The starting design was an antibody Fv directed at the toxin CcdB from Sphingomonadaceae, lying against a face of the target made of loops, strands and a short helix. Outcomes here are in silico predictions of binding based on a model's assessment of the interface, and the structures were likewise computed, not measured. Numbering runs sequentially along each chain.

Target: MARFCVHRLPDGVYVLDCQTDLLDHLTTRFVVPLVPLDDVGTPMARLNPQFNVDGHRLVMMTQFSGAVPARSLGKVVLSLRDQDYEISKALDMLIAGF

Starting design: VH: QVQLQESGPGLVAPSQSLSITCTVSGFSLTDLTINWVRQPPGKGLEWLGMINDEGLTAYNSALKSRLSISKDNSKSQVFLKMNSLHTDDTARYYCARSDGRKKEYWGQGTTLTVSS VL: DIVLTQSPASLSASVGETVTITCRASGNVEIFTAWYQQKQGKSPQLLVYSLRKLADGVPSRFSGSGSGTQYSLKINSLQPEDFGSYYCQHRGFSLATFGGGTKLEIK

The two are predicted to dock like this:
């Protein structure tokens, strides 16, 4: 498991692991759902950035983040580590408002 | 043709254990997710849990200490096990190929009565 | 865990009327909602998923809408085959929860 890797949950939903690598020993991971753009009405520009994942345009639903058991994460689909800036801005918007 | 059929004991005494089998055809359990849902007589639906293609499970948090879902891909069967039965567990039990998107397939359900 | 409070518990309406069924969540559910129909003696069937998307074969007189914690199913111009029970559902982090249901009866 590594920060900003994309996984699937048991129901097939893509999630972005946003937890720091320094806390890999915890039994939970802090994740954010990535949902198809077609399923989203009007994404917020900063709060809901978009990424290409496995041939899909997915929206980061930051306001629907949460903790899941680490063992419920499927295999790594890909890493979004090179998108650190956009992901961090969305998380800052959720947590601090800026 | 996709089909799911539940089978179980019908009647079980309180404090005993339940095993219900979902037999599937027309698709492979290595490709898809199976959910379990129950419905007490005259009441609403209650999601119990699921098992996916990778064998990962998730359970209703109120029931997870008593539930276990497993599968045998070679027999095309999914198993729901429940321990420490109460009369409140009396319900119709469904298995479904469902992930909450587009098209779902449900079995007809099997009734479990928990009674002395 | 998210709790869904569905209203009304029962509803009587005539063919041709438009009805709305509401589901209120105990927390933010965003677009992670669905609606199911169950006709008497039958298994449930998916109507709406991802808030507003219709499942395969569902007529356009059905529509889903909502935001945040409140979601609705609207049925325009009721038909005889629409009478039965309706359940809202939320799926989050692979857990699912149903609302208490709404029984839609012919007036």
């Amino acid at each position: 498991m590594a920060r900003f890797c994309v996984h699937r949950l048991p129901d097939g939903v893509y999630v972005l692991d946003c937890q720091t690598d320094l806390l890999d020993h915890l039994t939970t991971r802090f994740v954010v759902p990535l949902v198809p753009l077609d399923d989203v009405g009007t994404p917020m520009a900063r709060l809901n950035p978009q990424f290409n994942v496995d041939g899909h345009r997915l929206v980061m639903m930051t306001q629907f983040s949460g903790a899941v058991p680490a063992r419920s994460l499927g295999k790594v689909v890909l890493s979004l580590r090179d998108q650190d800036y956009e992901i961090s801005k969305a998380l800052d918007m959720l947590i601090a408002g800026f | 043709q996709v089909q799911l059929q539940e089978s179980g004991p019908g009647l079980v005494a309180p404090s005993q254990s339940l095993s219900i089998t979902c037999t599937v055809s027309g698709f492979s359990l290595t490709d898809l997710t199976i959910n379990w849902v129950r419905q007490p007589p005259g009441k609403g639906l209650e999601w119990l849990g699921m098992i996916n293609d990778e064998g990962l499970t998730a359970y209703n948090s109120a029931l997870k200490s008593r539930l276990s879902i497993s599968k045998d891909n070679s027999k095309s069967q999914v198993f729901l096990k429940m321990n420490s039965l109460h009369t409140d567990d009396t319900a119709r039990y469904y298995c479904a190929r469902s992930d909450g998107r587009k098209k779902e397939y449900w079995g007809q359900g099997t009734t479990l009565t928990v009674s002395s | 865990d998210i709790v869904l409070t569905q209203s009304p518990a029962s509803l009587s309406a005539s063919v041709g009327e438009t009805v709305t069924i509401t589901c209120r969540a105990s927390g933010n559910v965003e677009i992670f909602t669905a609606w199911y129909q169950q006709k008497q003696g039958k298994s449930p069937q998916l109507l709406v998923y991802s808030l507003r998307k219709l499942a395969d074969g569902v007529p356009s007189r059905f529509s889903g809408s909502g935001s945040g914690t409140q979601y609705s199913l609207k049925i325009n111009s009721l038909q005889p085959e629409d009478f039965g029970s309706y359940y809202c559902q939320h799926r989050g982090f692979s857990l699912a929860t149903f609302g208490g249901g709404t029984k839609l009866e012919i007036k």

Heavy-chain M50, N52 and L56 gathered around target P10, and light-chain S94 hydrogen-bonded to the adjacent target D11. Light-chain F32 and F93 covered a largely nonpolar patch that included target P33 and F64. Target D39 was met by heavy-chain R101 and light-chain I31, S50 and K53. Each mutant was compared with the reference, meaning the best design up to that point, initially this one.

Light-chain F93E replaced a CDR-L3 ring that lay against target L9, V31, P33, F64, S65, G66 and V68. The modelled interface deteriorated sharply, and the mutant could not be placed with confidence. A carboxylate probably cannot repay the cost of shedding water on so nonpolar a surface.

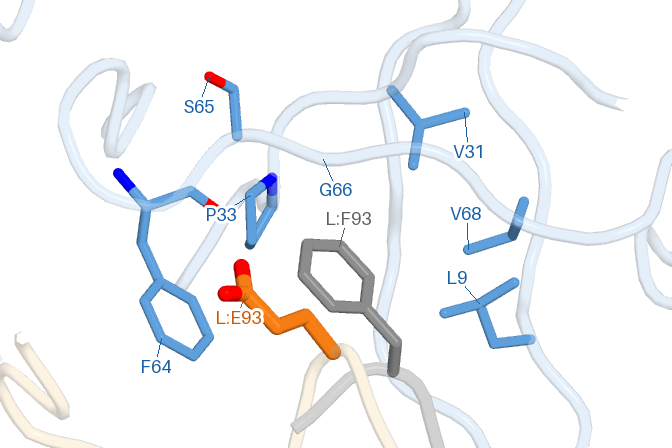
Light-chain F93E laid onto the reference pose near target L9, V31, P33, F64 and V68, with the old side chain gray, the new one orange and target residues blue. Throughout, dashed lines are the polar contacts of just the one model drawn; the description keeps to bonds found in a majority of the models.

Light-chain G92S added a side chain in CDR-L3 where glycine had grazed target F64. The modelled interface improved, and this mutant became the reference. The serine made no lasting contact, but light-chain N28 now reached target F64 and light-chain R91 reached target D11. The benefit may have been indirect, through restraint of a flexible loop.

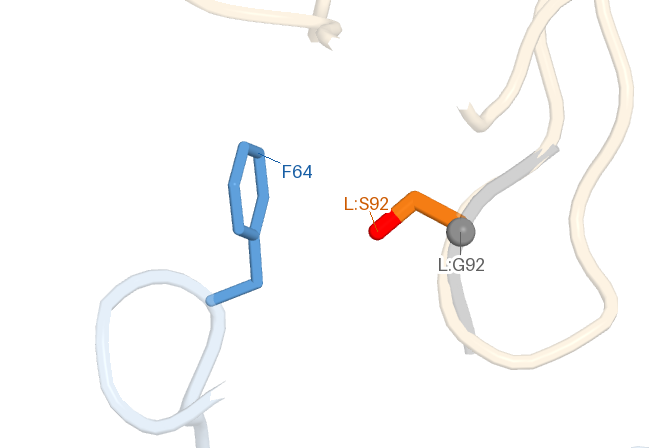
Light-chain G92S beside target F64.

Heavy-chain N52I altered a CDR-H2 residue that rested on target P10 and hydrogen-bonded to its backbone. A large deterioration of the modelled interface followed, with no reliable pose. Isoleucine has no side-chain donor, so loss of that bond is a likely cause.

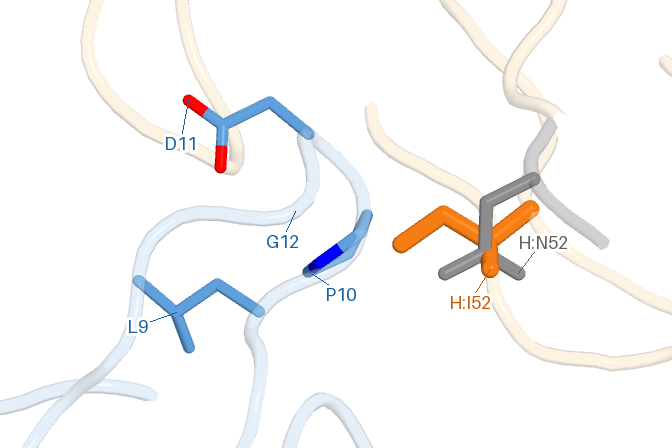
Heavy-chain N52I laid onto the reference pose near target L9, P10, D11 and G12.

Light-chain S94R exchanged a CDR-L3 serine that touched target P10 and hydrogen-bonded to both the side chain and backbone of target D11. The modelled interface deteriorated severely, leaving the binding mode uncertain. Although arginine complements aspartate in charge, it was probably too long for a site that suited a small hydroxyl.

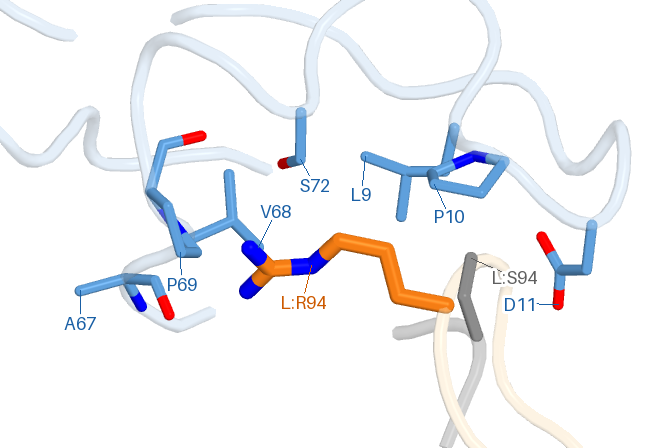
Light-chain S94R laid onto the reference pose near target P10, D11, V68 and P69.

Heavy-chain E54F was made in CDR-H2, where the reference glutamate hydrogen-bonded to the backbone of target K75. The result was a far poorer modelled interface and no trustworthy placement. A phenyl ring cannot accept that bond and also removes a negative charge from near the lysine.

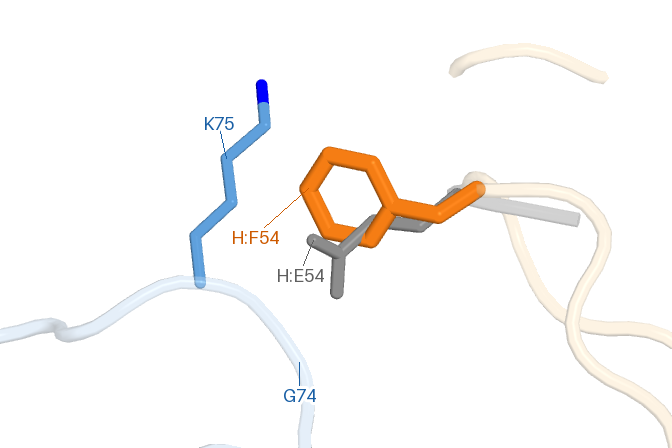
Heavy-chain E54F laid onto the reference pose near target G74 and K75.

Light-chain F32I changed the CDR-L1 ring that covered target P33, V35 and F64. The modelled interface deteriorated greatly. Isoleucine kept no stable hold on the target, although light-chain I31 gained contact with target F64. Hydrophobicity alone seemed insufficient without the reach and flat face of the ring.

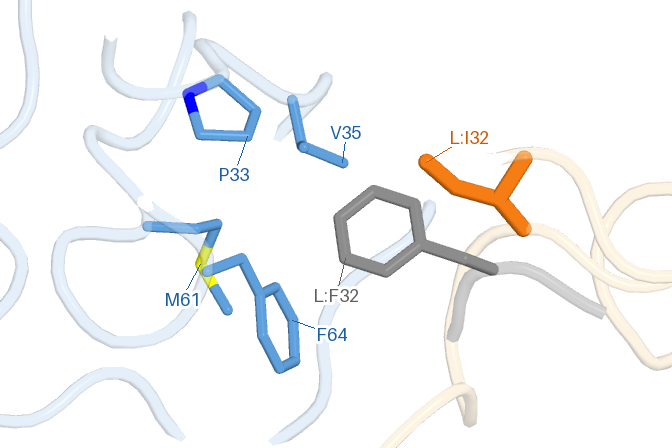
Light-chain F32I near target P33, V35, M61 and F64.

Heavy-chain D99W placed an indole in CDR-H3, where aspartate had only brushed target D11. This mutant showed a deterioration in the modelled interface. The tryptophan found no steady partner, while heavy-chain A58 lost target P10 and light-chain R91 lost target D11. Its bulk may have displaced neighbouring loops.

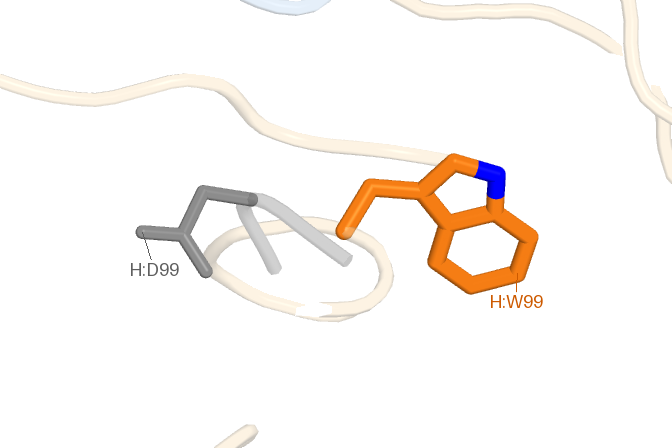
Heavy-chain D99W, with no target residue close enough to be drawn.

Heavy-chain E54L put an aliphatic side chain in place of the glutamate bonded to the target K75 backbone. The modelled interface deteriorated markedly, and no dependable pose emerged. Since leucine and phenylalanine fared alike, the missing acceptor or charge is a likelier explanation than ring size.

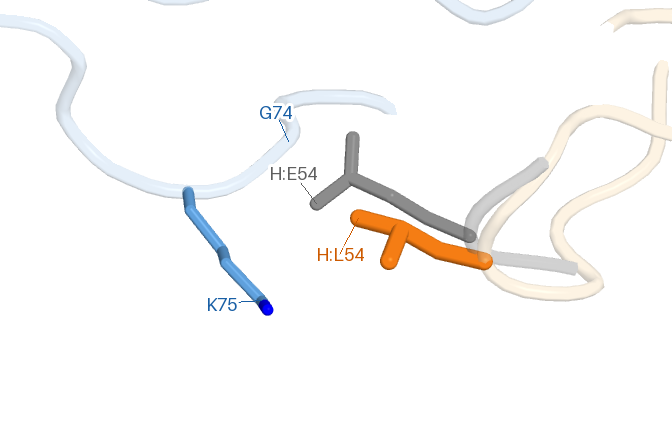
Heavy-chain E54L laid onto the reference pose near target G74 and K75.

Heavy-chain L56N made polar a CDR-H2 side chain that leaned on target P10. There was a steep deterioration in the modelled interface. Asparagine only skimmed target P10 and R71 to G74. The hydrogen bond from heavy-chain N52 disappeared, as did the contacts of heavy-chain A58 and light-chain R91, suggesting that leucine had helped seat the binder around the proline.

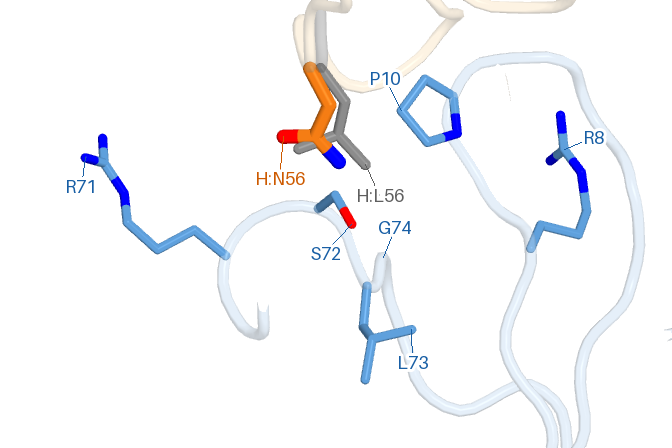
Heavy-chain L56N near target P10, R71, S72, L73 and G74.

Heavy-chain N52Y substituted a phenol for the amide bonded to the target P10 backbone. The modelled interface deteriorated heavily, and the complex could not be confidently posed. Tyrosine can donate a hydrogen bond, but its hydroxyl probably lay too far out to reproduce this one.

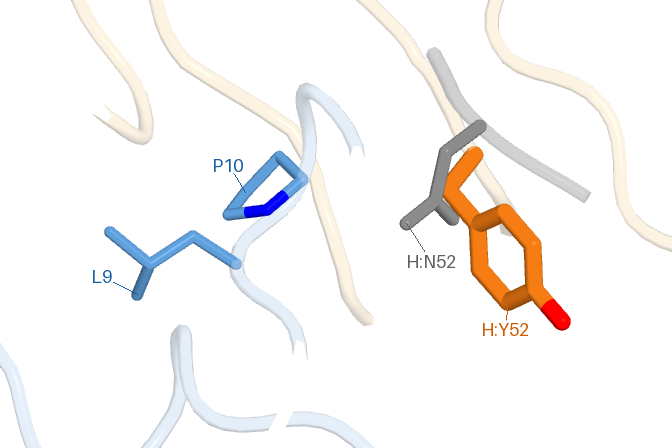
Heavy-chain N52Y laid onto the reference pose near target L9 and P10.

Heavy-chain L56I swapped the leucine on target P10 for its isomer. The modelled interface deteriorated, though less than with asparagine. Isoleucine touched target P10 and S72, but heavy-chain A58 and light-chain R91 again lost their contacts. Shape thus appeared to matter here as well as nonpolar character.

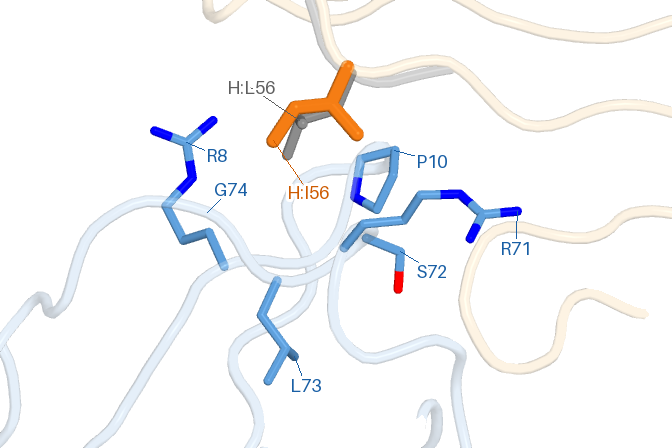
Heavy-chain L56I near target P10, S72 and L73.

Light-chain F32T introduced a small polar residue in place of the ring over target P33, V35 and F64. The modelled interface was much poorer. Threonine did not engage consistently, and light-chain E30, light-chain I31 and heavy-chain E54 lost their holds on target F64, D39 and K75, respectively. Like isoleucine, it was probably too short to span the patch.

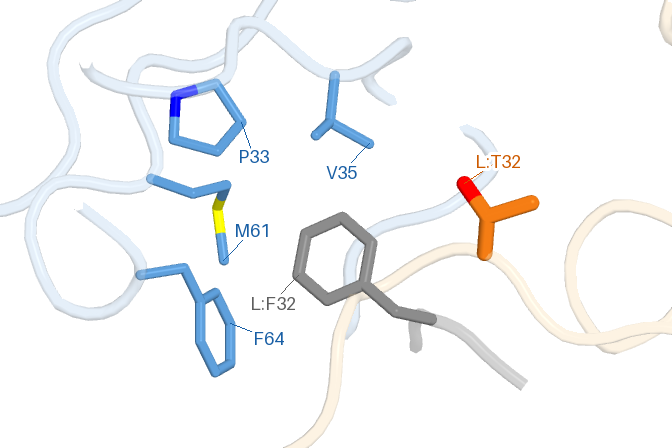
Light-chain F32T near target P33, V35, M61 and F64.

Light-chain S50N enlarged a CDR-L2 residue that sat against target D39 and hydrogen-bonded to it. The substitution caused the modelled interface to deteriorate. Asparagine kept the bond but not the close fit; light-chain F93 gained target V15, while heavy-chain E54 lost its bond to target K75. The larger side chain may have shifted the Fv.

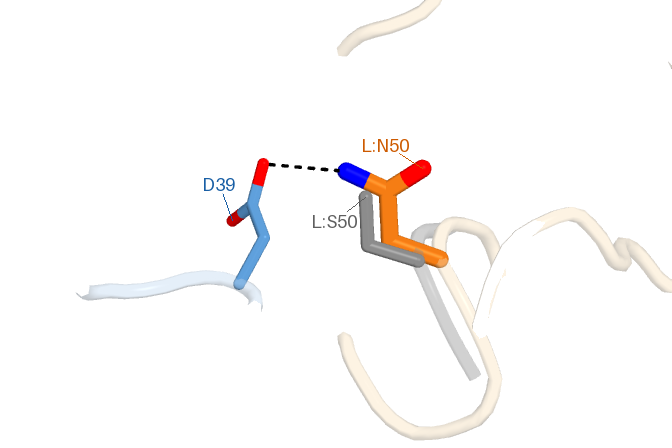
Light-chain S50N beside target D39.

Light-chain R91I removed a CDR-L3 arginine that lay against target D11. The modelled interface was essentially unchanged, and the reference was retained. Isoleucine made only a glancing contact there, and the salt bridge from heavy-chain R101 to target D39 was lost. Neither interaction seemed essential in this setting.

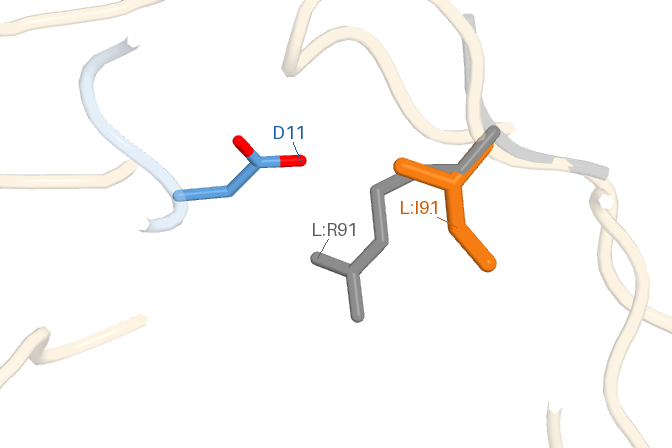
Light-chain R91I beside target D11.

Light-chain E30D shortened a CDR-L1 acid that rested against target F64. The modelled interface improved, and the substitution was carried forward. Aspartate touched the same residue, so the contacts did not explain the gain.

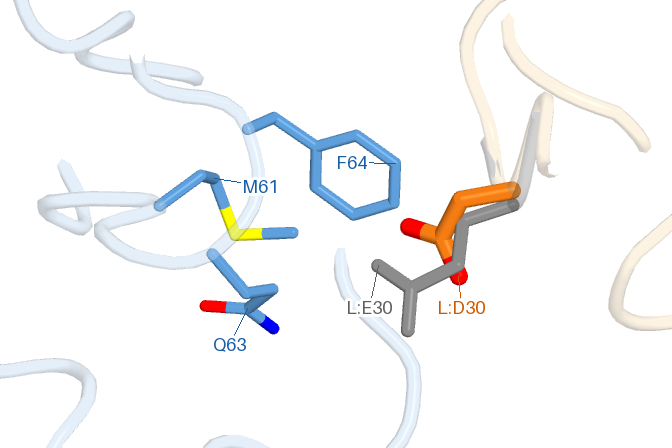
Light-chain E30D near target M61, Q63 and F64.

Heavy-chain T57L altered a CDR-H2 position in marginal contact with target P10. An improvement in the modelled interface made this mutant the new reference. Leucine remained just as peripheral; an effect on loop conformation is possible, but the contacts offered no evidence of it.

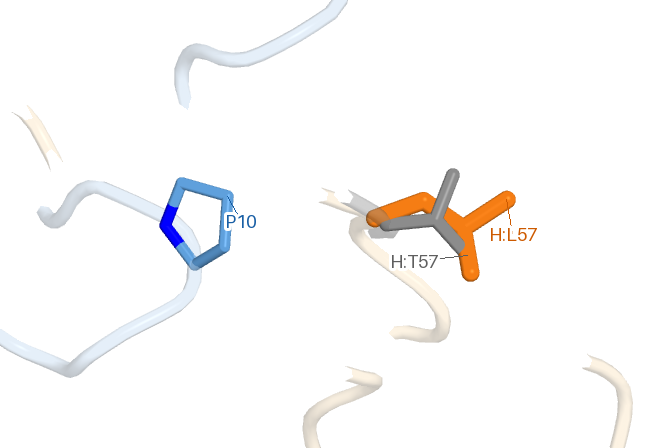
Heavy-chain T57L beside target P10.

Heavy-chain N52D converted the amide bonded to the target P10 backbone into an acid of similar shape. The modelled interface deteriorated substantially. Aspartate still touched the proline but made no hydrogen bond to it. Heavy-chain E54 lost target K75 and light-chain R91 lost target D11, which new bonds from light-chain K53 to target D38 and light-chain S94 to target D11 did not offset. Taken with the isoleucine and tyrosine mutants, this pointed to a need for a compact donor.

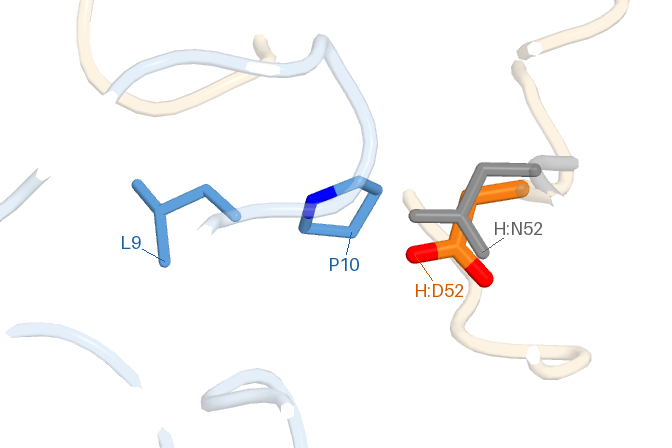
Heavy-chain N52D near target L9 and P10.

Heavy-chain T33I replaced a CDR-H1 threonine that hydrogen-bonded to the target P10 backbone. The modelled interface held about level, and the substitution was not kept. Isoleucine rested on target D11 instead, and heavy-chain A58 lost target P10. The new contact may have compensated for the missing bond.

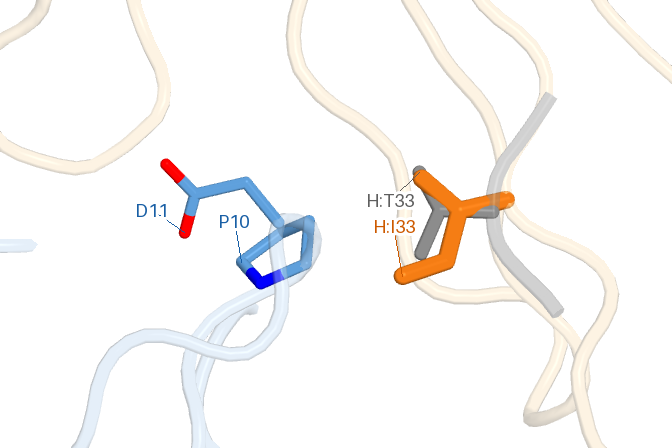
Heavy-chain T33I near target P10 and D11.

The best design overall combined light-chain G92S and E30D with heavy-chain T57L. Its modelled interface was confidently predicted and greatly improved over the start.

Final design: VH: QVQLQESGPGLVAPSQSLSITCTVSGFSLTDLTINWVRQPPGKGLEWLGMINDEGLLAYNSALKSRLSISKDNSKSQVFLKMNSLHTDDTARYYCARSDGRKKEYWGQGTTLTVSS VL: DIVLTQSPASLSASVGETVTITCRASGNVDIFTAWYQQKQGKSPQLLVYSLRKLADGVPSRFSGSGSGTQYSLKINSLQPEDFGSYYCQHRSFSLATFGGGTKLEIK

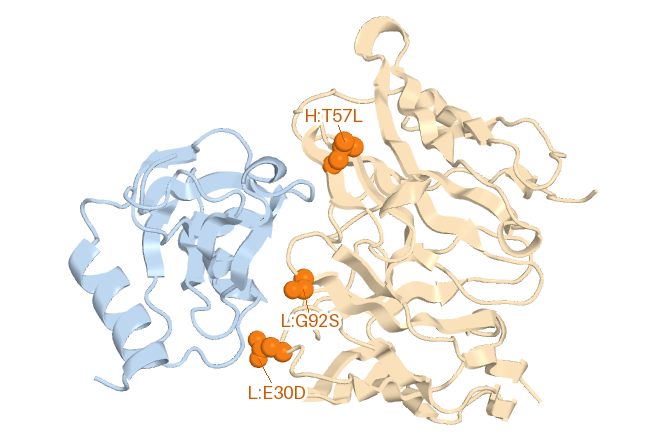
The final complex, with the target pale blue, the binder pale orange and side chains that differ from the start as orange spheres.

For this target, the predictions favor aromatic rings at light-chain 32 and 93, covering the nonpolar surface around target V31, P33, V35 and F64. Around target P10 and D11, they favor a compact amide donor at heavy-chain 52, leucine at heavy-chain 56 and a small hydroxyl at light-chain 94. They also favor glutamate at heavy-chain 54 for the target K75 backbone, and serine at light-chain 50 for target D39, which light-chain K53 and heavy-chain R101 flanked with salt bridges.

Predicted gains came from the margins, with serine at light-chain 92, aspartate at light-chain 30 and leucine at heavy-chain 57, while light-chain 91 and heavy-chain 33 each tolerated isoleucine. The predictions argue against burying charge on the nonpolar patch, shrinking the ring at light-chain 32, enlarging the serines that face target aspartates, adding bulk at heavy-chain 99, or giving up the hydrogen bonds made by heavy-chain 52 and 54.